An arginine on one of the target's strands marks this binding site, where it lies between a patch of nonpolar side chains and a loop bearing neighbouring acidic residues. The target was a TY-Chap central domain-containing protein from Myxococcia, possibly a single domain of it, and the binder was a helical minibinder of 63 residues. All structures and binding outcomes described here were computed, and none came from an experiment.

Target sequence: MDETQLKEELAHAAVLVEDVIRRIGLEPDKVRISVPEPSRGWSLLRGSAAVAIFLRPARPGEDSAQLRIVAPIIRIGAGDPQPLFRALLELNAGGLGAVSFGVQEDRVVVVAERRTLDLERAEVEFLIHRVGAVGDHYDDELIARFGGSRISDPS

Starting binder sequence: MKIEFTEKELKYVREVFKLFDNIDNLTKRERINLQLALMEAYDEFGLSDSKILKFYVEEREKE

Modelled complex:
Amino acid sequence: MDETQLKEELAHAAVLVEDVIRRIGLEPDKVRISVPEPSRGWSLLRGSAAVAIFLRPARPGEDSAQLRIVAPIIRIGAGDPQPLFRALLELNAGGLGAVSFGVQEDRVVVVAERRTLDLERAEVEFLIHRVGAVGDHYDDELIARFGGSRISDPS
Amino acid sequence: MKIEFTEKELKYVREVFKLFDNIDNLTKRERINLQLALMEAYDEFGLSDSKILKFYVEEREKE
């Protein structure tokens, strides 16, 4: 990847993301979050949850930058987490569309990644909505069945 | 053992420290932003939550 082409691709993706944020009724500058350069990030609150949007430059061996959309939803509770992990894997296998569950440290997340090459606004809008919707749909059930708490709750 | 960070890591981790400085009074948005910042530190630099917190405590004790 040419460094100039990478910068242009990231800049275009950022324009698309910020256009979607404006369409949601928010100001991009007010929802921007600090991330390591040259990545860019935004955090959208949707009720009790957040959907984070990251633009990450191409890593070694990659041909394109990445759009990563993440909703941390659950802080994993005490006890054996294996039943929770199995449930998450079964949900992934059952088809969630363009998103999947994951685990990072003690957090359950919903995540989608998409290359920025040929990225369109409608795709950004869809992924933001889908990540949020899946997180919101399953968070109460997963907490009721396996314990833990919402990421947004006070400790 | 002293925790050492690269210059890029230190620049980012210090932004996280601003949220830790006010940990007892964070708004809901700030609590979420702290979690996102910790996730990004892990995704970008491989830094665990515990490593960042330990370094934060050490840095603030020097002040």

In the starting model, the binder's second helix lay across the target's strands and supplied most of the interface, while its first and third helices reached the flanking loops. The arginine, target R107, met binder Q35, M39 and D49. Each variant was built on and compared with the parent sequence, meaning the best design at that point.

## Variant 1: N33→Y

The main finding for N33→Y was that it weakened the predicted interaction with the target. Binder N33, in the second helix, had formed a hydrogen bond with target S43. With tyrosine there, the binder could not be placed reliably, so its new contacts were unknown. The large ring probably did not fit where a short amide had reached the serine. N33 was retained.

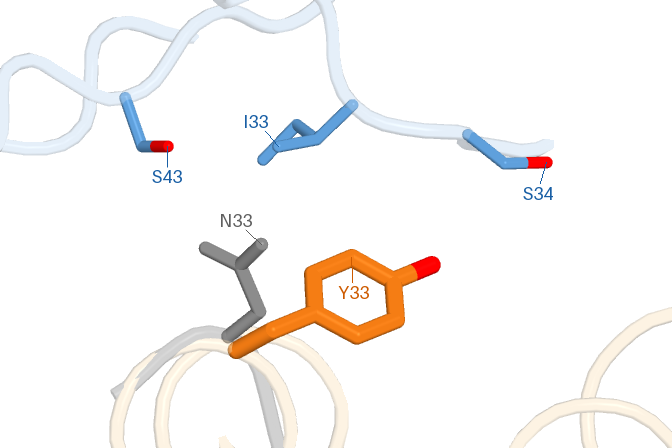
N33→Y is shown near target I33, S34 and S43, with the old side chain in gray, the new one in orange and the target's residues in blue. In every panel, a dashed line is a polar contact in that particular model; only those that persist from model to model count as bonds in the text.

## Variant 2: E63→Q

The binder was given the replacement E63→Q, and the predicted outcome for binding was essentially no change. This last residue of the chain made no lasting contact with the target as either glutamate or glutamine, which probably explains why its charge mattered little. The parent sequence was kept.

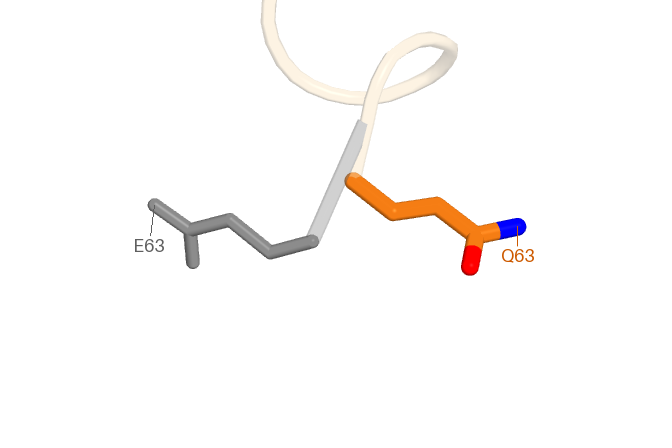
E63→Q is shown, with no target residue near enough to be drawn.

## Variant 3: S48→Y

The computed effect of S48→Y was unfavorable for binding. Binder S48, in the loop before the third helix, had only grazed target E105, and the variant gave no dependable model of the complex. So marginal a contact did not explain the decline, although a bulky ring may have crowded the target or disturbed the binder's own turn. Serine stayed.

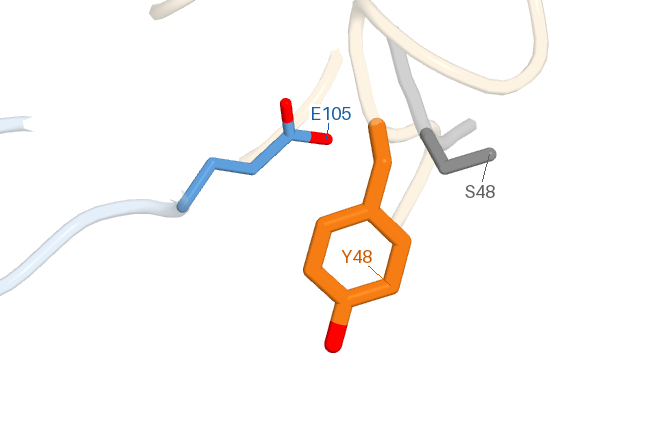
S48→Y is shown beside target E105.

## Variant 4: I32→T

Relative to the parent sequence, I32→T made the predicted interaction weaker. Binder I32, in the second helix, had rested against target L45, A50 and S152, whereas the position of the threonine variant on the target was uncertain. Threonine keeps the branched shape but is smaller and carries a hydroxyl, which probably suited this largely nonpolar surface less well. The replacement was dropped.

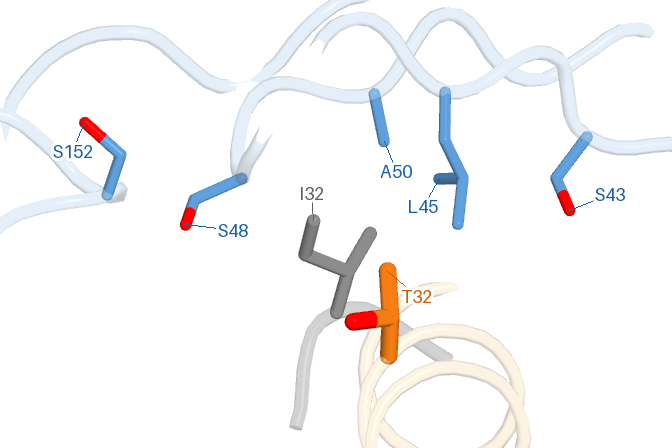
I32→T is shown with target S43, L45, S48, A50 and S152.

## Variant 5: D49→T

For D49→T, modelled binding persisted about unchanged. Binder D49, in the third helix, had formed a salt bridge with target R107 while sitting close to the like charges of target E105 and D106. Threonine gave up both the attraction and the repulsion, and hydrogen-bonded to E105 through side chain and backbone. These gains and losses may have cancelled. D49 remained in the parent sequence.

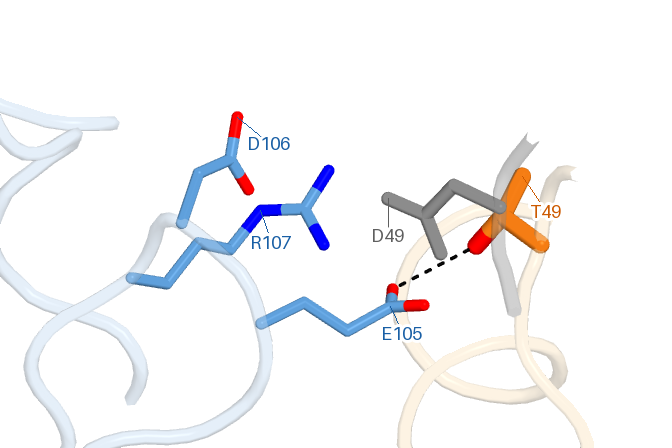
D49→T is shown with target E105, D106 and R107.

## Variant 6: L36→I/M39→I

Bearing L36→I/M39→I, the binder was predicted to bind the target more strongly. Both positions lay in the middle of the second helix, facing the target's strands. Binder L36 had contacted target I33, A52 and P72, whereas I36 contacted A52 and F54. Binder I39 kept the methionine's packing against target V70, P72, Q104 and R107, but lost a backbone hydrogen bond to Q104.

Compact, less flexible isoleucines may have fitted this mostly nonpolar surface more closely, but neither replacement was tested alone, so the gain belonged to the pair. Both entered the parent sequence.

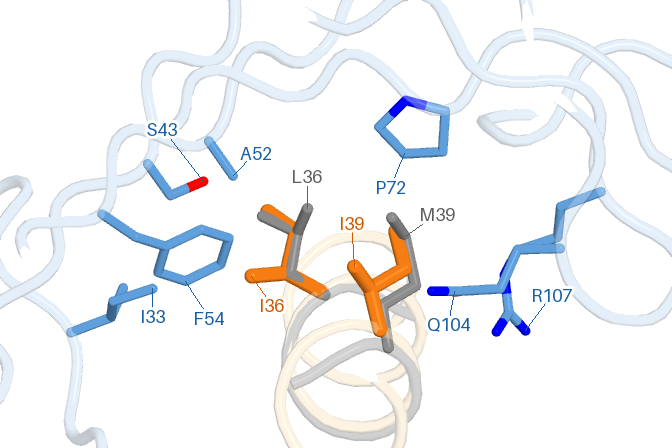
L36→I/M39→I is shown with target I33, S43, A52, F54, P72, Q104 and R107.

## Variant 7: E40→A

The main finding for E40→A was that it strengthened the predicted interaction. Binder E40, in the second helix, had lain against target V35, P36 and F54, with no salt bridge to offset its charge. Alanine touched the same residues, while binder I39 gained contact with F54 and binder Y12 with target S34. Removing a carboxylate from nonpolar surroundings probably lowered the cost of shedding water, and the smaller side chain may have let the helix settle closer. A40 was carried forward.

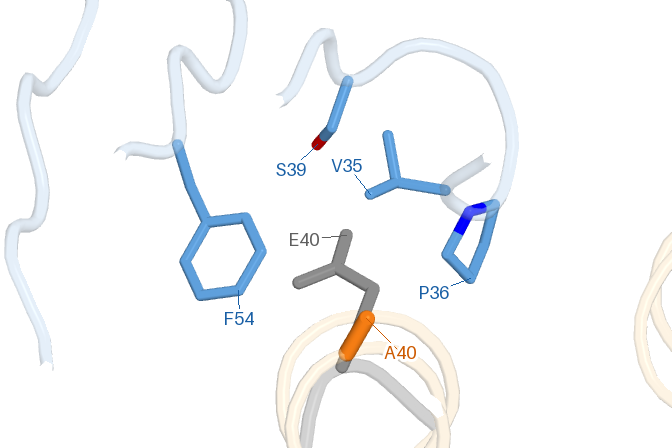
E40→A is shown with target V35, P36, S39 and F54.

## Variant 8: D43→P

The replacement D43→P was introduced, and the outcome was a large decline in predicted binding. Binder D43, late in the second helix, had formed a salt bridge with target R68, a hydrogen bond with Q104 and a backbone hydrogen bond with R59. No trustworthy binding arrangement emerged for the variant. Proline lacks both the carboxylate and the backbone amide hydrogen, so it may have distorted the helix as well as removing polar contacts. D43 was kept.

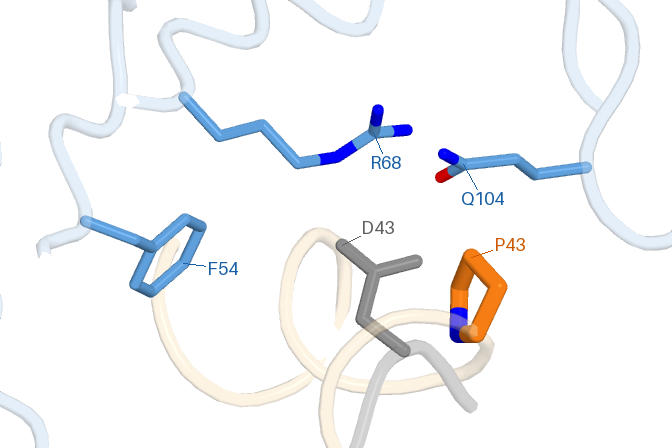
D43→P is shown with target F54, R68 and Q104.

## Variant 9: Q35→E

The computed effect of Q35→E was favorable for binding. Binder Q35, in the second helix, had hydrogen-bonded to target R107 and leaned on I151. Glutamate preserved the I151 contact and formed salt bridges with both R75 and R107, so a negative charge on a side chain of nearly the same shape appeared to suit these arginines.

Elsewhere, binder E44 gained a salt bridge with target R59, while binder K28 and R31 lost contact with target S152 and D153, respectively. The variant became the parent sequence.

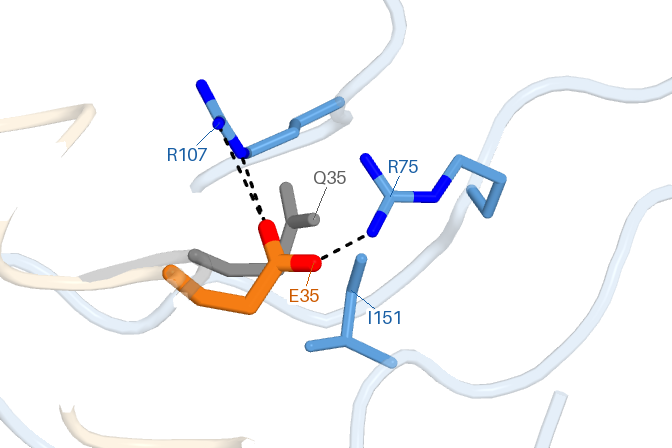
Q35→E is shown with target R75, R107 and I151.

## Variant 10: F45→Y

Relative to the parent sequence, F45→Y made the modelled interaction neither clearly stronger nor weaker. Binder F45, at the end of the second helix, lay against P36 in a target loop, and tyrosine did the same. Aromatic rings pack well on proline, and the added hydroxyl found no partner on the target. Phenylalanine was retained.

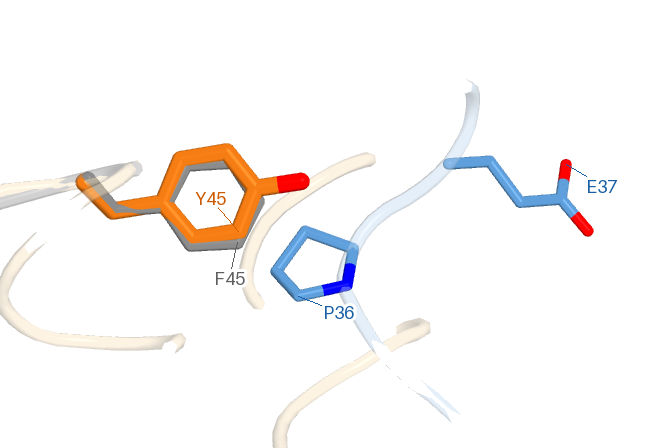
F45→Y is shown beside target P36 and E37.

## Variant 11: F45→S

For F45→S, predicted binding deteriorated sharply. Serine lost the contact with target P36 and made no persistent one in its place. The losses extended further, to the salt bridge between binder K11 and target E37, the hydrogen bond from binder Y12 to the backbone of target S34, and the packing of binder I32 on target L45. Given that tyrosine had been tolerated, a large ring here probably helped hold the target loop against the binder, including its first helix. The replacement was discarded.

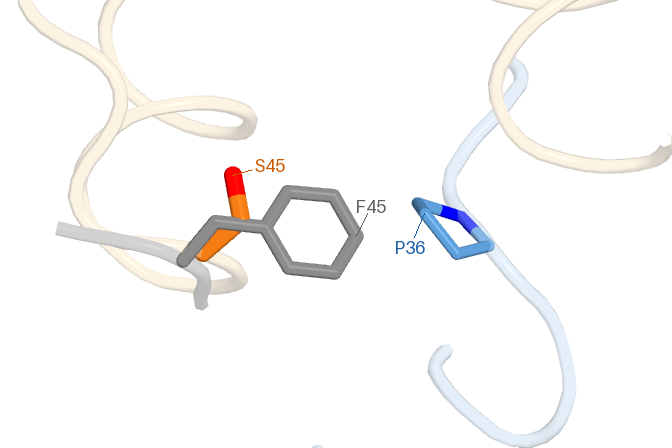
F45→S is shown beside target P36.

## Variant 12: A37→M

Bearing A37→M, the binder was expected to bind the target more strongly. Binder A37, in the second helix, had made no consistent contact with the target. Methionine reached target I33, and binder N33 also came to lie against that residue. The longer, flexible side chain probably covered nonpolar surface that alanine could not reach. M37 joined the parent sequence.

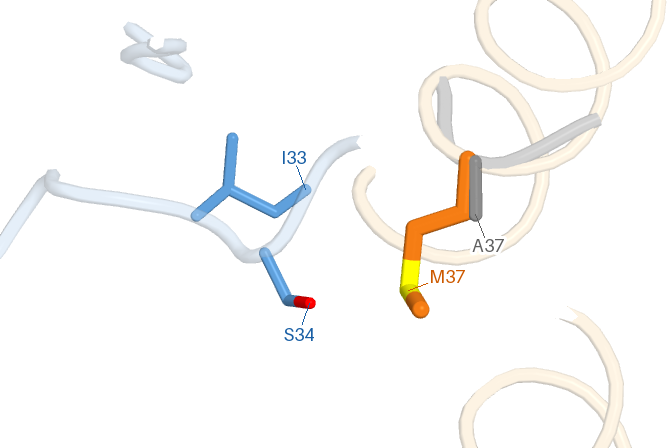
A37→M is shown with target I33 and S34.

## Variant 13: F45→Y

The main finding for F45→Y, now tested alongside M37, was that it left the predicted interaction much as it was. Either ring again rested on target P36, suggesting that the hydroxyl added little in this background too. The parent sequence kept F45.

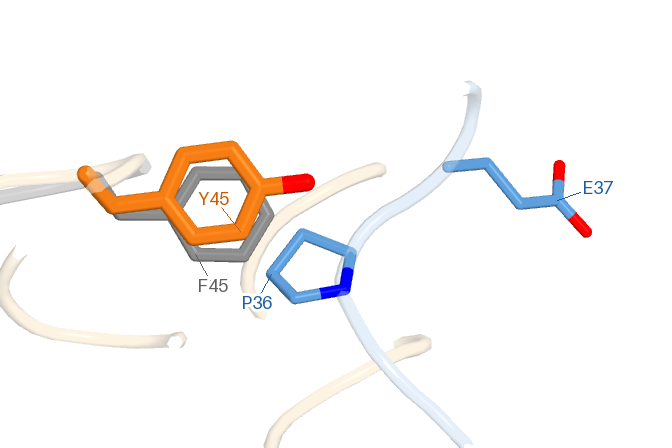
F45→Y is shown with target P36 and E37.

## Variant 14: I39→A/D43→E

The binder received I39→A/D43→E, and the outcome was a steep decline in predicted binding. Binder I39 had packed against target F54, P72, Q104 and R107, and binder D43 had bonded to R68 and Q104. The variant could not be docked with any certainty. Alanine may have left a cavity at the centre of the interface, and the longer glutamate may have misplaced its carboxylate, but the two effects could not be separated. Neither replacement was adopted.

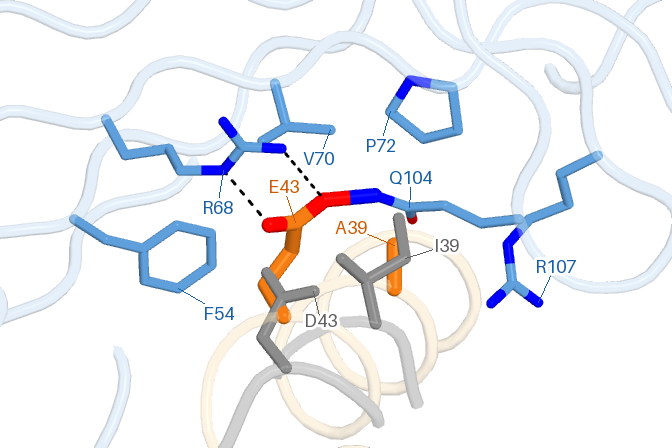
I39→A/D43→E is shown with target F54, R68, V70, P72, Q104 and R107.

## Variant 15: E35→R

The computed effect of E35→R was unfavorable for binding. Arginine still touched target I151, but it lost the glutamate's salt bridges to R75 and R107 and brought a positive charge close to R75.

Other contacts shifted as well. Binder I32 lost target S152, I39 lost target Q104, and I36 exchanged target S43 for A50, while binder D43 and E44 gained hydrogen bonds to target R59 and S39, respectively. Since glutamate had also outperformed glutamine, charge was the likeliest explanation. E35 was retained.

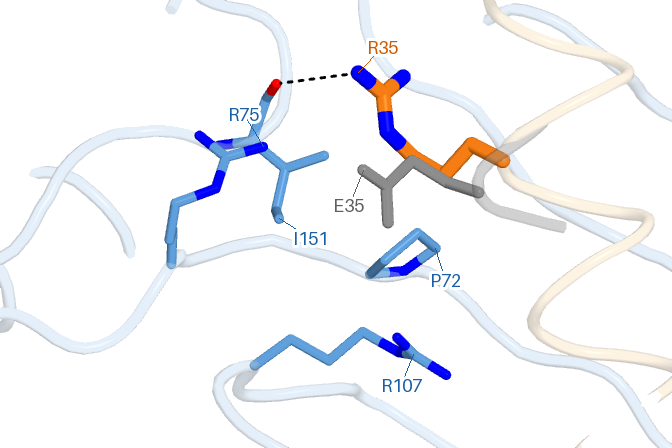
E35→R is shown with target P72, R75, R107 and I151.

## Variant 16: F45→Y/D49→T

Relative to the parent sequence, F45→Y/D49→T left the predicted interaction about equally strong. Binder Y45 maintained the contact with target P36. Binder T49 again traded the salt bridge to target R107, and the repulsion from E105 and D106, for a side-chain hydrogen bond to E105. Binder E35 gained packing against R107, while I39 lost contact with target Q104. The result matched the neutral effect of each replacement alone, and the parent sequence stood.

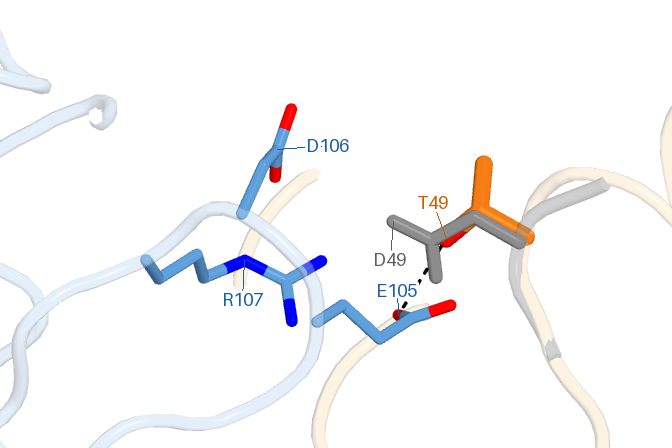
The D49→T replacement of this variant is shown with target E105, D106 and R107.

## Final design and preferences of the target

The best design was variant 12, which carried Q35→E/L36→I/A37→M/M39→I/E40→A, all in the second helix. Its predicted binding was far better than that of the starting design, and its interface was modelled with confidence.

Final binder sequence: MKIEFTEKELKYVREVFKLFDNIDNLTKRERINLEIMLIAAYDEFGLSDSKILKFYVEEREKE

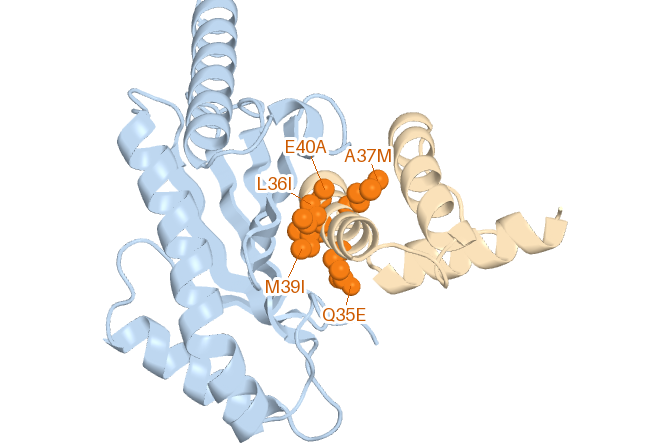
The whole final complex is shown with the target in pale blue, the binder in pale orange and the side chains that differ from the start as orange spheres.

The predictions favored a helix presenting a nonpolar face to the target's strands and adjoining loop. That face comprised binder I32 against target L45 and A50, the jointly introduced I36 and I39 over A52, F54 and P72, a long M37 reaching target I33, and a small, uncharged A40 against target V35 and F54. An aromatic ring at binder position 45, either phenylalanine or tyrosine, suited target P36.

Around this core, the models favored glutamate at binder position 35 for target R75 and R107, and retention of binder D43 for target R68 and Q104 and of binder N33 for target S43. Position 49 accepted aspartate or threonine, and position 63 glutamate or glutamine. The changes predicted to be worth avoiding were tyrosine at binder position 33 or 48, threonine at 32, arginine at 35 and a return to glutamate at 40. The largest computed penalties came from proline at 43, serine at 45, and alanine at 39 combined with glutamate at 43.